Shaping a nanobody against IagB

A phenylalanine on one helix of IagB, a type III secretion system invasion protein from Pseudomonadota, is the landmark of this site: the starting nanobody surrounds it with side chains from its framework and all three CDR loops. Nothing here has been measured, and every structure and change in binding is a computer prediction.

Target sequence: MRRWLFLLVLLSQSALANCWDRAAHYYHVDPWLLYAIAHVESGMNPYAVGQNSDGTRDVGLMQINSSHFPALKRQGIDEYRLTMEPCTSVMVGASILSDMIKVYGNNWEAVGAYNAGLKPENFPRRMVYARKVWRQYQQIKQRAHERAPG

Starting nanobody: QVQLVESGGGLAQAGGSLRLSCAASGRIDDGIIMAWFRQPPGKEREFVAAGYWSGPTTYYADSVKGRFTISRDNAKNTVYLQMNSLKPEDTAVYYCAAFDTDLLNAPGELVYWGQGTQVTVSS

Residues are numbered sequentially along each chain, not by an antibody scheme. The phenylalanine is target F123. Both chains have an E109, so note which is meant. Each design is made from the running best, initially the starting nanobody.

Design 1. The mutations are Y59R in CDR2 and L110M and V111L in CDR3. Binder Y59 hydrogen-bonds to target E109 and lies against P120 and F123. Binder L110 rests on target W108, A130, R131 and W134, while binder V111 grazes R131. Due to these mutations, the predicted interaction is severely undermined. No reliable pose emerges, so disruption of the two well-packed positions is only a likely explanation.

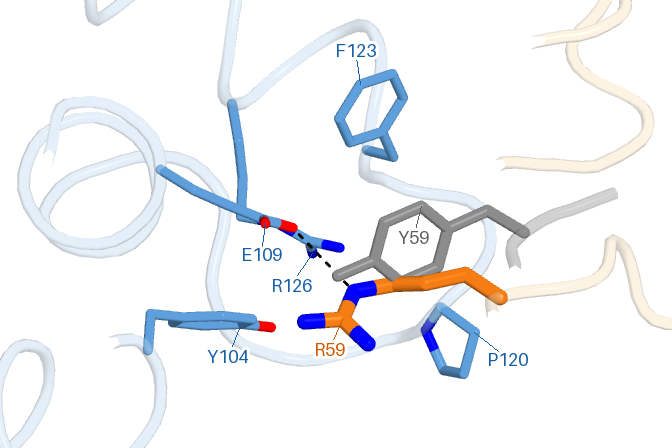
Y59R is shown near target E109, P120, F123 and R126, with the old side chain gray, the new one orange and target residues blue. The close-ups each come from a single predicted structure, whose polar contacts are dashed; the discussion ignores those that don't recur across predictions.

Design 2. L103I and G108E both alter CDR3, where L103 sits against target N106, N107 and W108 and G108 skims target W134. The modelled complex holds together more tightly than that of the running best, and both mutations are carried forward. Binder I103 keeps the leucine's contacts and also reaches target Y137, whereas binder E108 remains peripheral. Isoleucine's different branching may suit this partly aromatic surface, although neither mutation is tested alone.

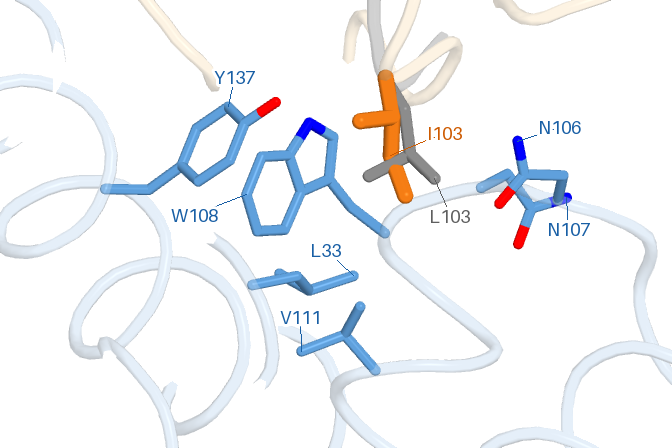
L103I is shown among target N106, N107, W108 and Y137.

Design 3. S54N in CDR2 joins F99Y and P107E in CDR3. Binder S54 has no lasting contact, F99 lies on target F123 and M127, and binder P107 brushes target W134 and Q138. The combination makes predicted binding stronger and becomes the running best. The mutated positions keep their contacts, but binder A106 gains a backbone hydrogen bond to target W134. Removing the neighbouring proline may let the loop settle differently, though the credit cannot be divided.

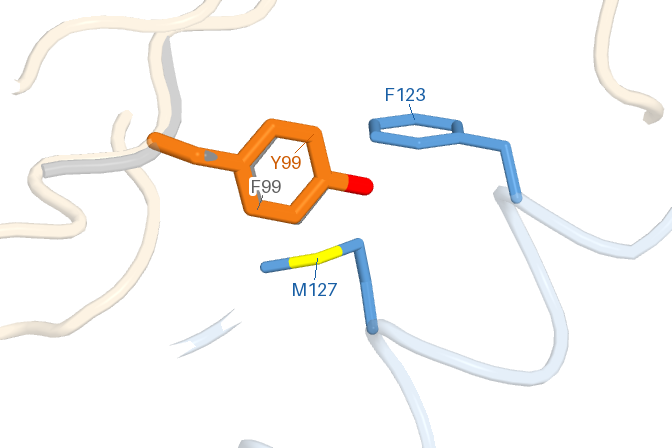
F99Y is shown beside target F123 and M127.

Design 4. Y99F and E109Y change CDR3. Binder Y99 contacts target F123 and M127, and binder E109 forms a salt bridge with target R131. According to the prediction, the variant binds far worse than the running best. Binder F99 keeps the same partners and I33 gains contact with target E109, but binder Y109 merely grazes target W134. Losing the charge pair is the likeliest cause, although the hydroxyl at position 99 may also matter.

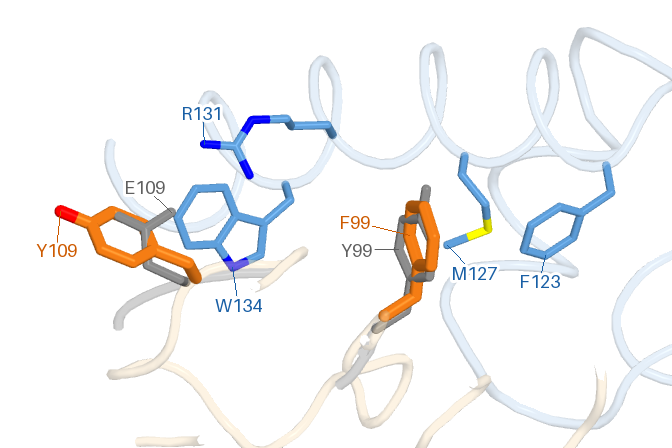
Y99F and E109Y are shown with target F123, M127, R131 and W134.

Design 5. I33V, Y59I and L110P place a mutation in each loop. Binder I33 and Y59 both touch target F123, Y59 also bonds to target E109, and binder L110 covers the patch around target W108 and W134. Set against the running best, the computed affinity comes out far behind. There is no dependable pose to inspect. Smaller side chains plausibly leave F123 less covered, and proline may distort CDR3.

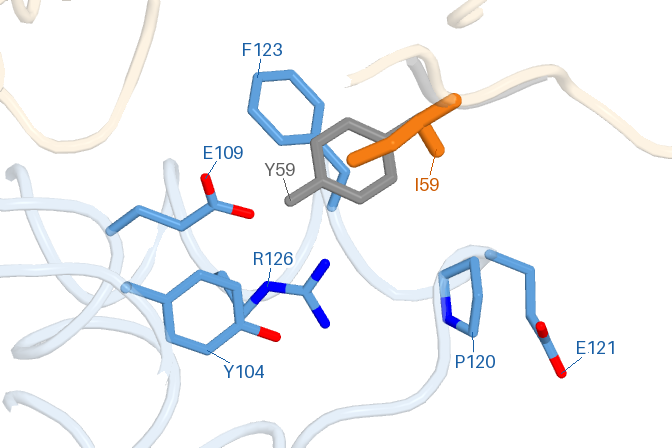
Y59I is overlaid on the earlier design's pose near target E109, P120 and F123.

Design 6. Y52N and Y59N replace the CDR2 tyrosines that hydrogen-bond to target E109, while I103R replaces the isoleucine against target W108 and Y137. Compared with the running best, the predicted result is much worse. The nanobody cannot be placed with confidence. Asparagine can donate hydrogen bonds but probably lacks the reach of tyrosine, and arginine brings charge to a position that was nonpolar.

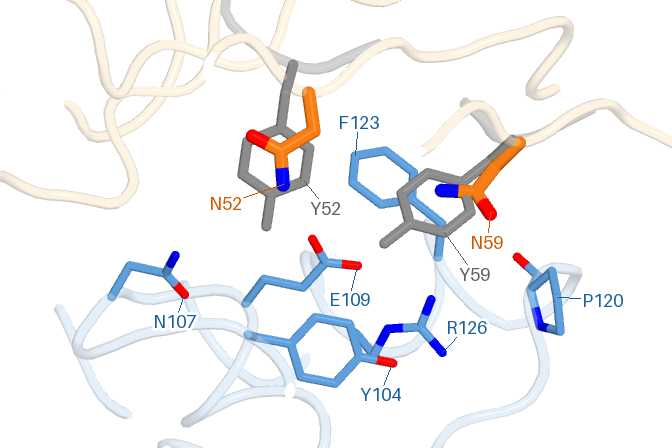
Y59N and Y52N are overlaid on the earlier design's pose near target N107, E109 and F123.

Design 7. Y59N is paired with Y99I. Both tyrosines lean on target F123, with the first also bonding to target E109 and the second touching target M127. With this pair, the modelled interaction is greatly weakened. No trustworthy pose results, but removing two rings from around F123 could well cost packing that neither replacement supplies.

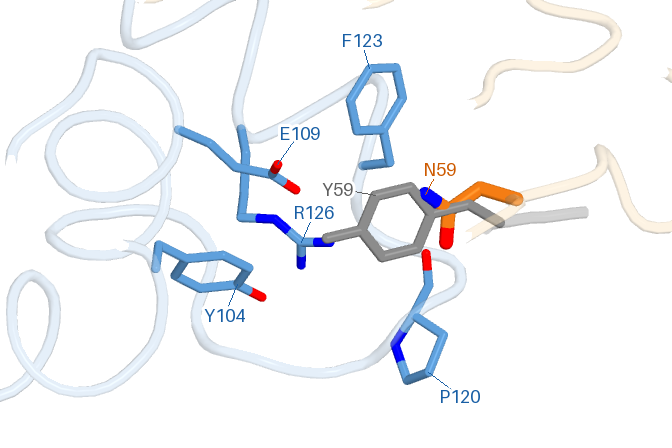
Y59N is shown with target E109, P120 and F123.

Design 8. The binder receives Y52A, Y99D and E109Y. The original residues respectively bond to target E109, cover target F123 and M127, and pair with target R131. The complex is predicted to hold far less tightly than that of the running best. Its geometry is uncertain. Alanine cannot make the side-chain hydrogen bond, aspartate is a poor match for nonpolar neighbours, and tyrosine lacks the charge for a salt bridge, so all three may contribute.

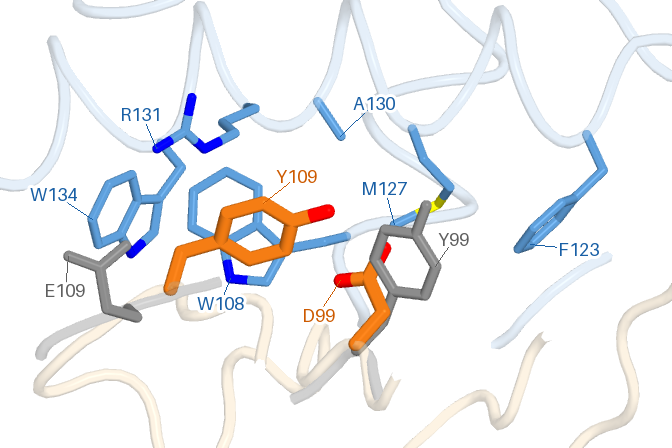
E109Y and Y99D are overlaid on the earlier design's pose near target F123, M127, R131 and W134.

Design 9. I33W, Y59S and D102S come together. Binder I33 and Y59 flank target F123, Y59 bonds to target E109, and binder D102 lightly touches target W108. These mutations make expected binding much weaker, and no convincing pose is found. Tryptophan may crowd F123, while serine is probably too short to stand in for tyrosine.

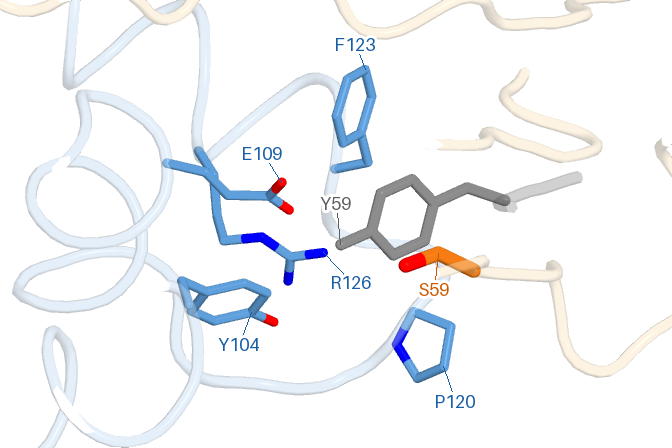
Y59S is shown near target E109, P120 and F123.

Design 10. D100P, I103L and L104D all fall in CDR3. Binder D100 grazes target W108, binder I103 contacts target N106, N107, W108 and Y137, and binder L104 has no regular partner. According to the prediction, the variant binds about as well as the running best, which stays in place. Binder L103 trades target Y137 for L33, and binder I33 gains contact with target E109. Positions 100 and 104 remain marginal to the interface, which may explain why such different side chains are tolerated.

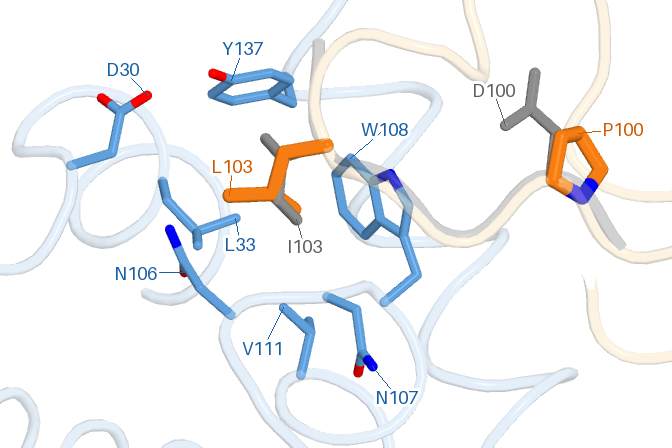
I103L and D100P are shown with target L33, N106, N107, W108 and Y137.

Design 11. The mutations are Y59G, D102M and I103T. Binder Y59 spans target E109, P120 and F123, while binder D102 brushes target W108 and I103 nestles against it. The predicted affinity falls far behind that of the running best, with no reliable pose. Glycine removes the whole side chain at position 59, and threonine makes position 103 smaller and more polar, so packing probably suffers in both regions.

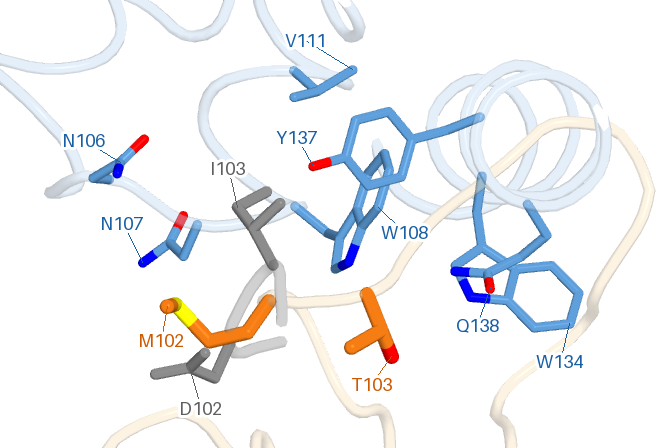
I103T and D102M are overlaid on the earlier design's pose near target N107, W108, W134 and Y137.

Design 12. Y52F accompanies I103K and V111A. Binder Y52 bonds to target E109, binder I103 lies against target W108 and Y137, and binder V111 skims target R131. The computed comparison with the running best is strongly unfavorable, and the new contacts cannot be established. Phenylalanine keeps the ring but lacks the bonding hydroxyl, and lysine puts a charge beside aromatic residues. Either could account for the loss.

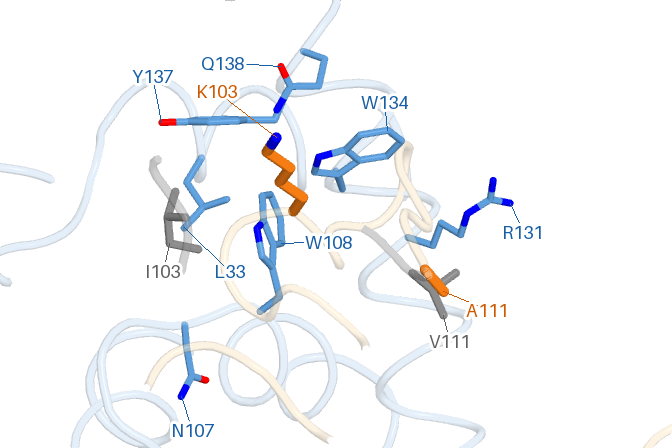
I103K and V111A are overlaid on the earlier design's pose near target W108, R131 and Y137.

Design 13. Y59R and Y99F alter two neighbours of target F123, the first also bonded to target E109. T101N alters a CDR3 residue whose backbone hydrogen-bonds to that of target W108. Due to these changes, the predicted interaction is badly undermined. Binder F99 keeps its partners, and N101 keeps the backbone bond while adding others. Binder R59 forms a salt bridge with target E109 but lies near the positive target R126, and binder Y52 loses its packing against that glutamate. Repulsion and lost packing may outweigh the new bonds.

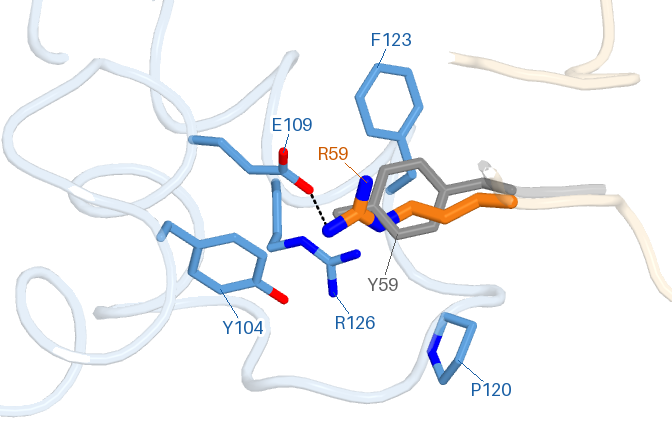
Y59R is shown among target E109, P120, F123 and R126.

Design 14. G31S and I32Y in CDR1 join P56S in CDR2. None of the original residues is in steady contact with the target. The modelled complex holds more tightly than that of the running best, and all three mutations are kept. The new residues also lack steady contacts, so direct interactions do not explain the gain. Elsewhere, binder I33 now touches target E109, binder Y52 hydrogen-bonds to target N107, and binder D102 makes a backbone hydrogen bond to target W108. Altered loop shape may be responsible.

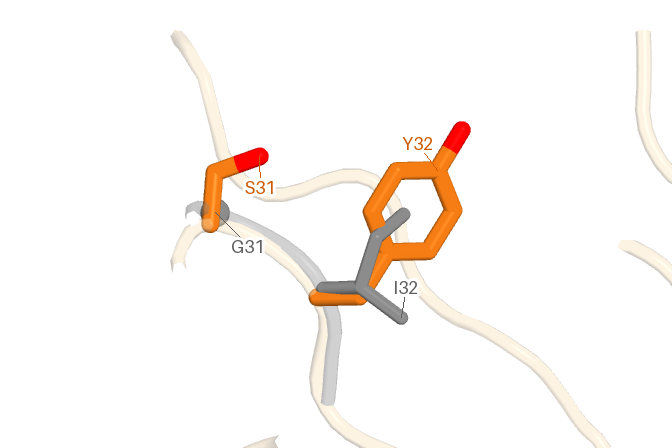
G31S and I32Y are shown, with no target residue close enough to draw.

Design 15. A35Y and Y52W enlarge two binder side chains. A35 in CDR1 only just reaches target F123, and Y52 hydrogen-bonds to target N107 and E109. The pair makes predicted binding far weaker and leaves the pose unresolved. Tyrosine may be too bulky beside F123, and tryptophan is unlikely to reproduce the bonding geometry of Y52.

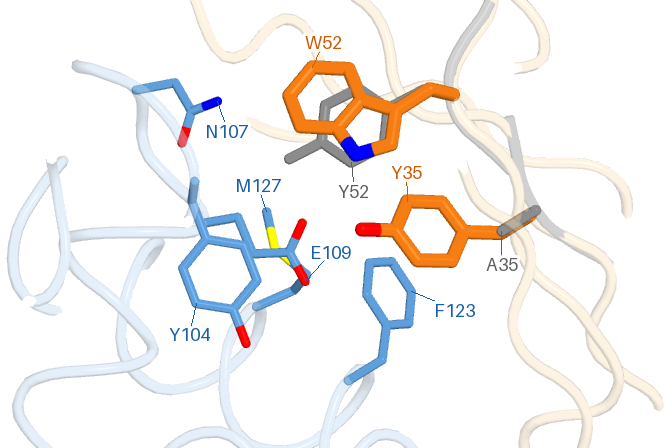
Y52W and A35Y are overlaid on the earlier design's pose near target N107, E109 and F123.

Design 16. Y59R is combined with D100L. Binder Y59 engages target E109, P120 and F123, whereas binder D100 only brushes target W108. According to the prediction, the variant binds much worse than the running best. Binder L100 stays peripheral, and R59 again pairs with target E109 while approaching target R126. Since position 100 accepts proline in design 10, arginine is the likelier culprit: a salt bridge may not repay the cost of a like charge nearby.

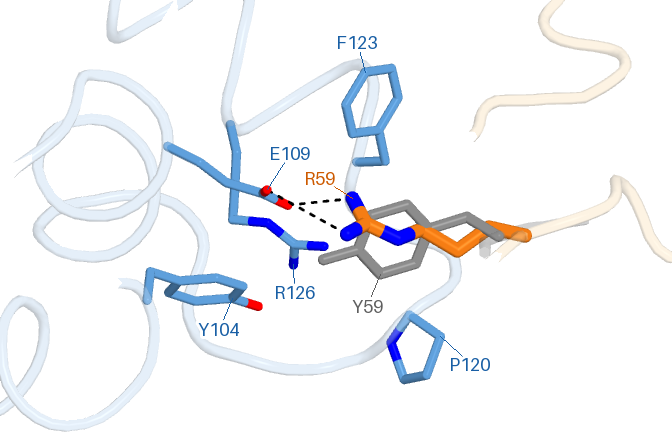
Y59R is shown beside target E109, P120, F123 and R126.

The best design overall is design 14, which carries G31S, I32Y, S54N, P56S, F99Y, L103I, P107E and G108E. It is predicted to bind far better than the starting nanobody, and its interface is modelled with confidence.

Final sequence: QVQLVESGGGLAQAGGSLRLSCAASGRIDDSYIMAWFRQPPGKEREFVAAGYWNGSTTYYADSVKGRFTISRDNAKNTVYLQMNSLKPEDTAVYYCAAYDTDILNAEEELVYWGQGTQVTVSS

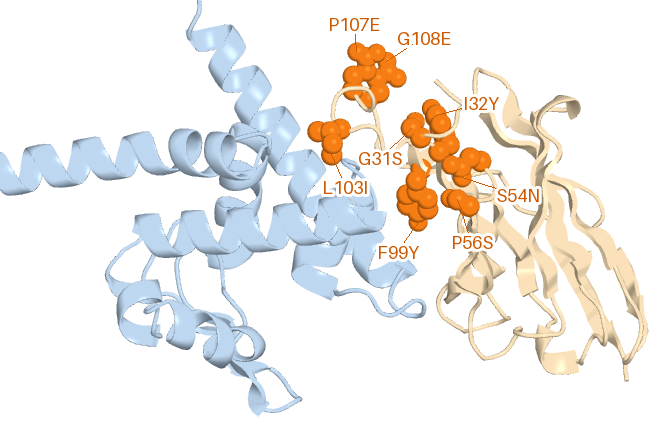
The whole final complex is shown with the target pale blue, the binder pale orange and side chains that differ from the start as orange spheres.

Because every design changes several residues, preferences at single positions remain inferences. The predictions favor enclosing target F123 with nonpolar and aromatic side chains, supplied by binder I33, F47, A50, Y59 and Y99. They favor tyrosines at binder positions 52 and 59, which offer both a ring and a hydrogen bond to target E109. Every design that replaces either is predicted to bind far worse.

In CDR3, the predictions favor a branched nonpolar residue at 103, leucine at 110 against target W108 and W134, and glutamate at 109 opposite target R131. Binder T101, D102 and A106 add backbone hydrogen bonds, so loop shape probably matters too, and positions at or beyond the rim of the interface offer the most room for change. The predictions argue against positive charge at binder positions 59 and 103, loss of the ring at 99, and bulky aromatics at 33 or 35.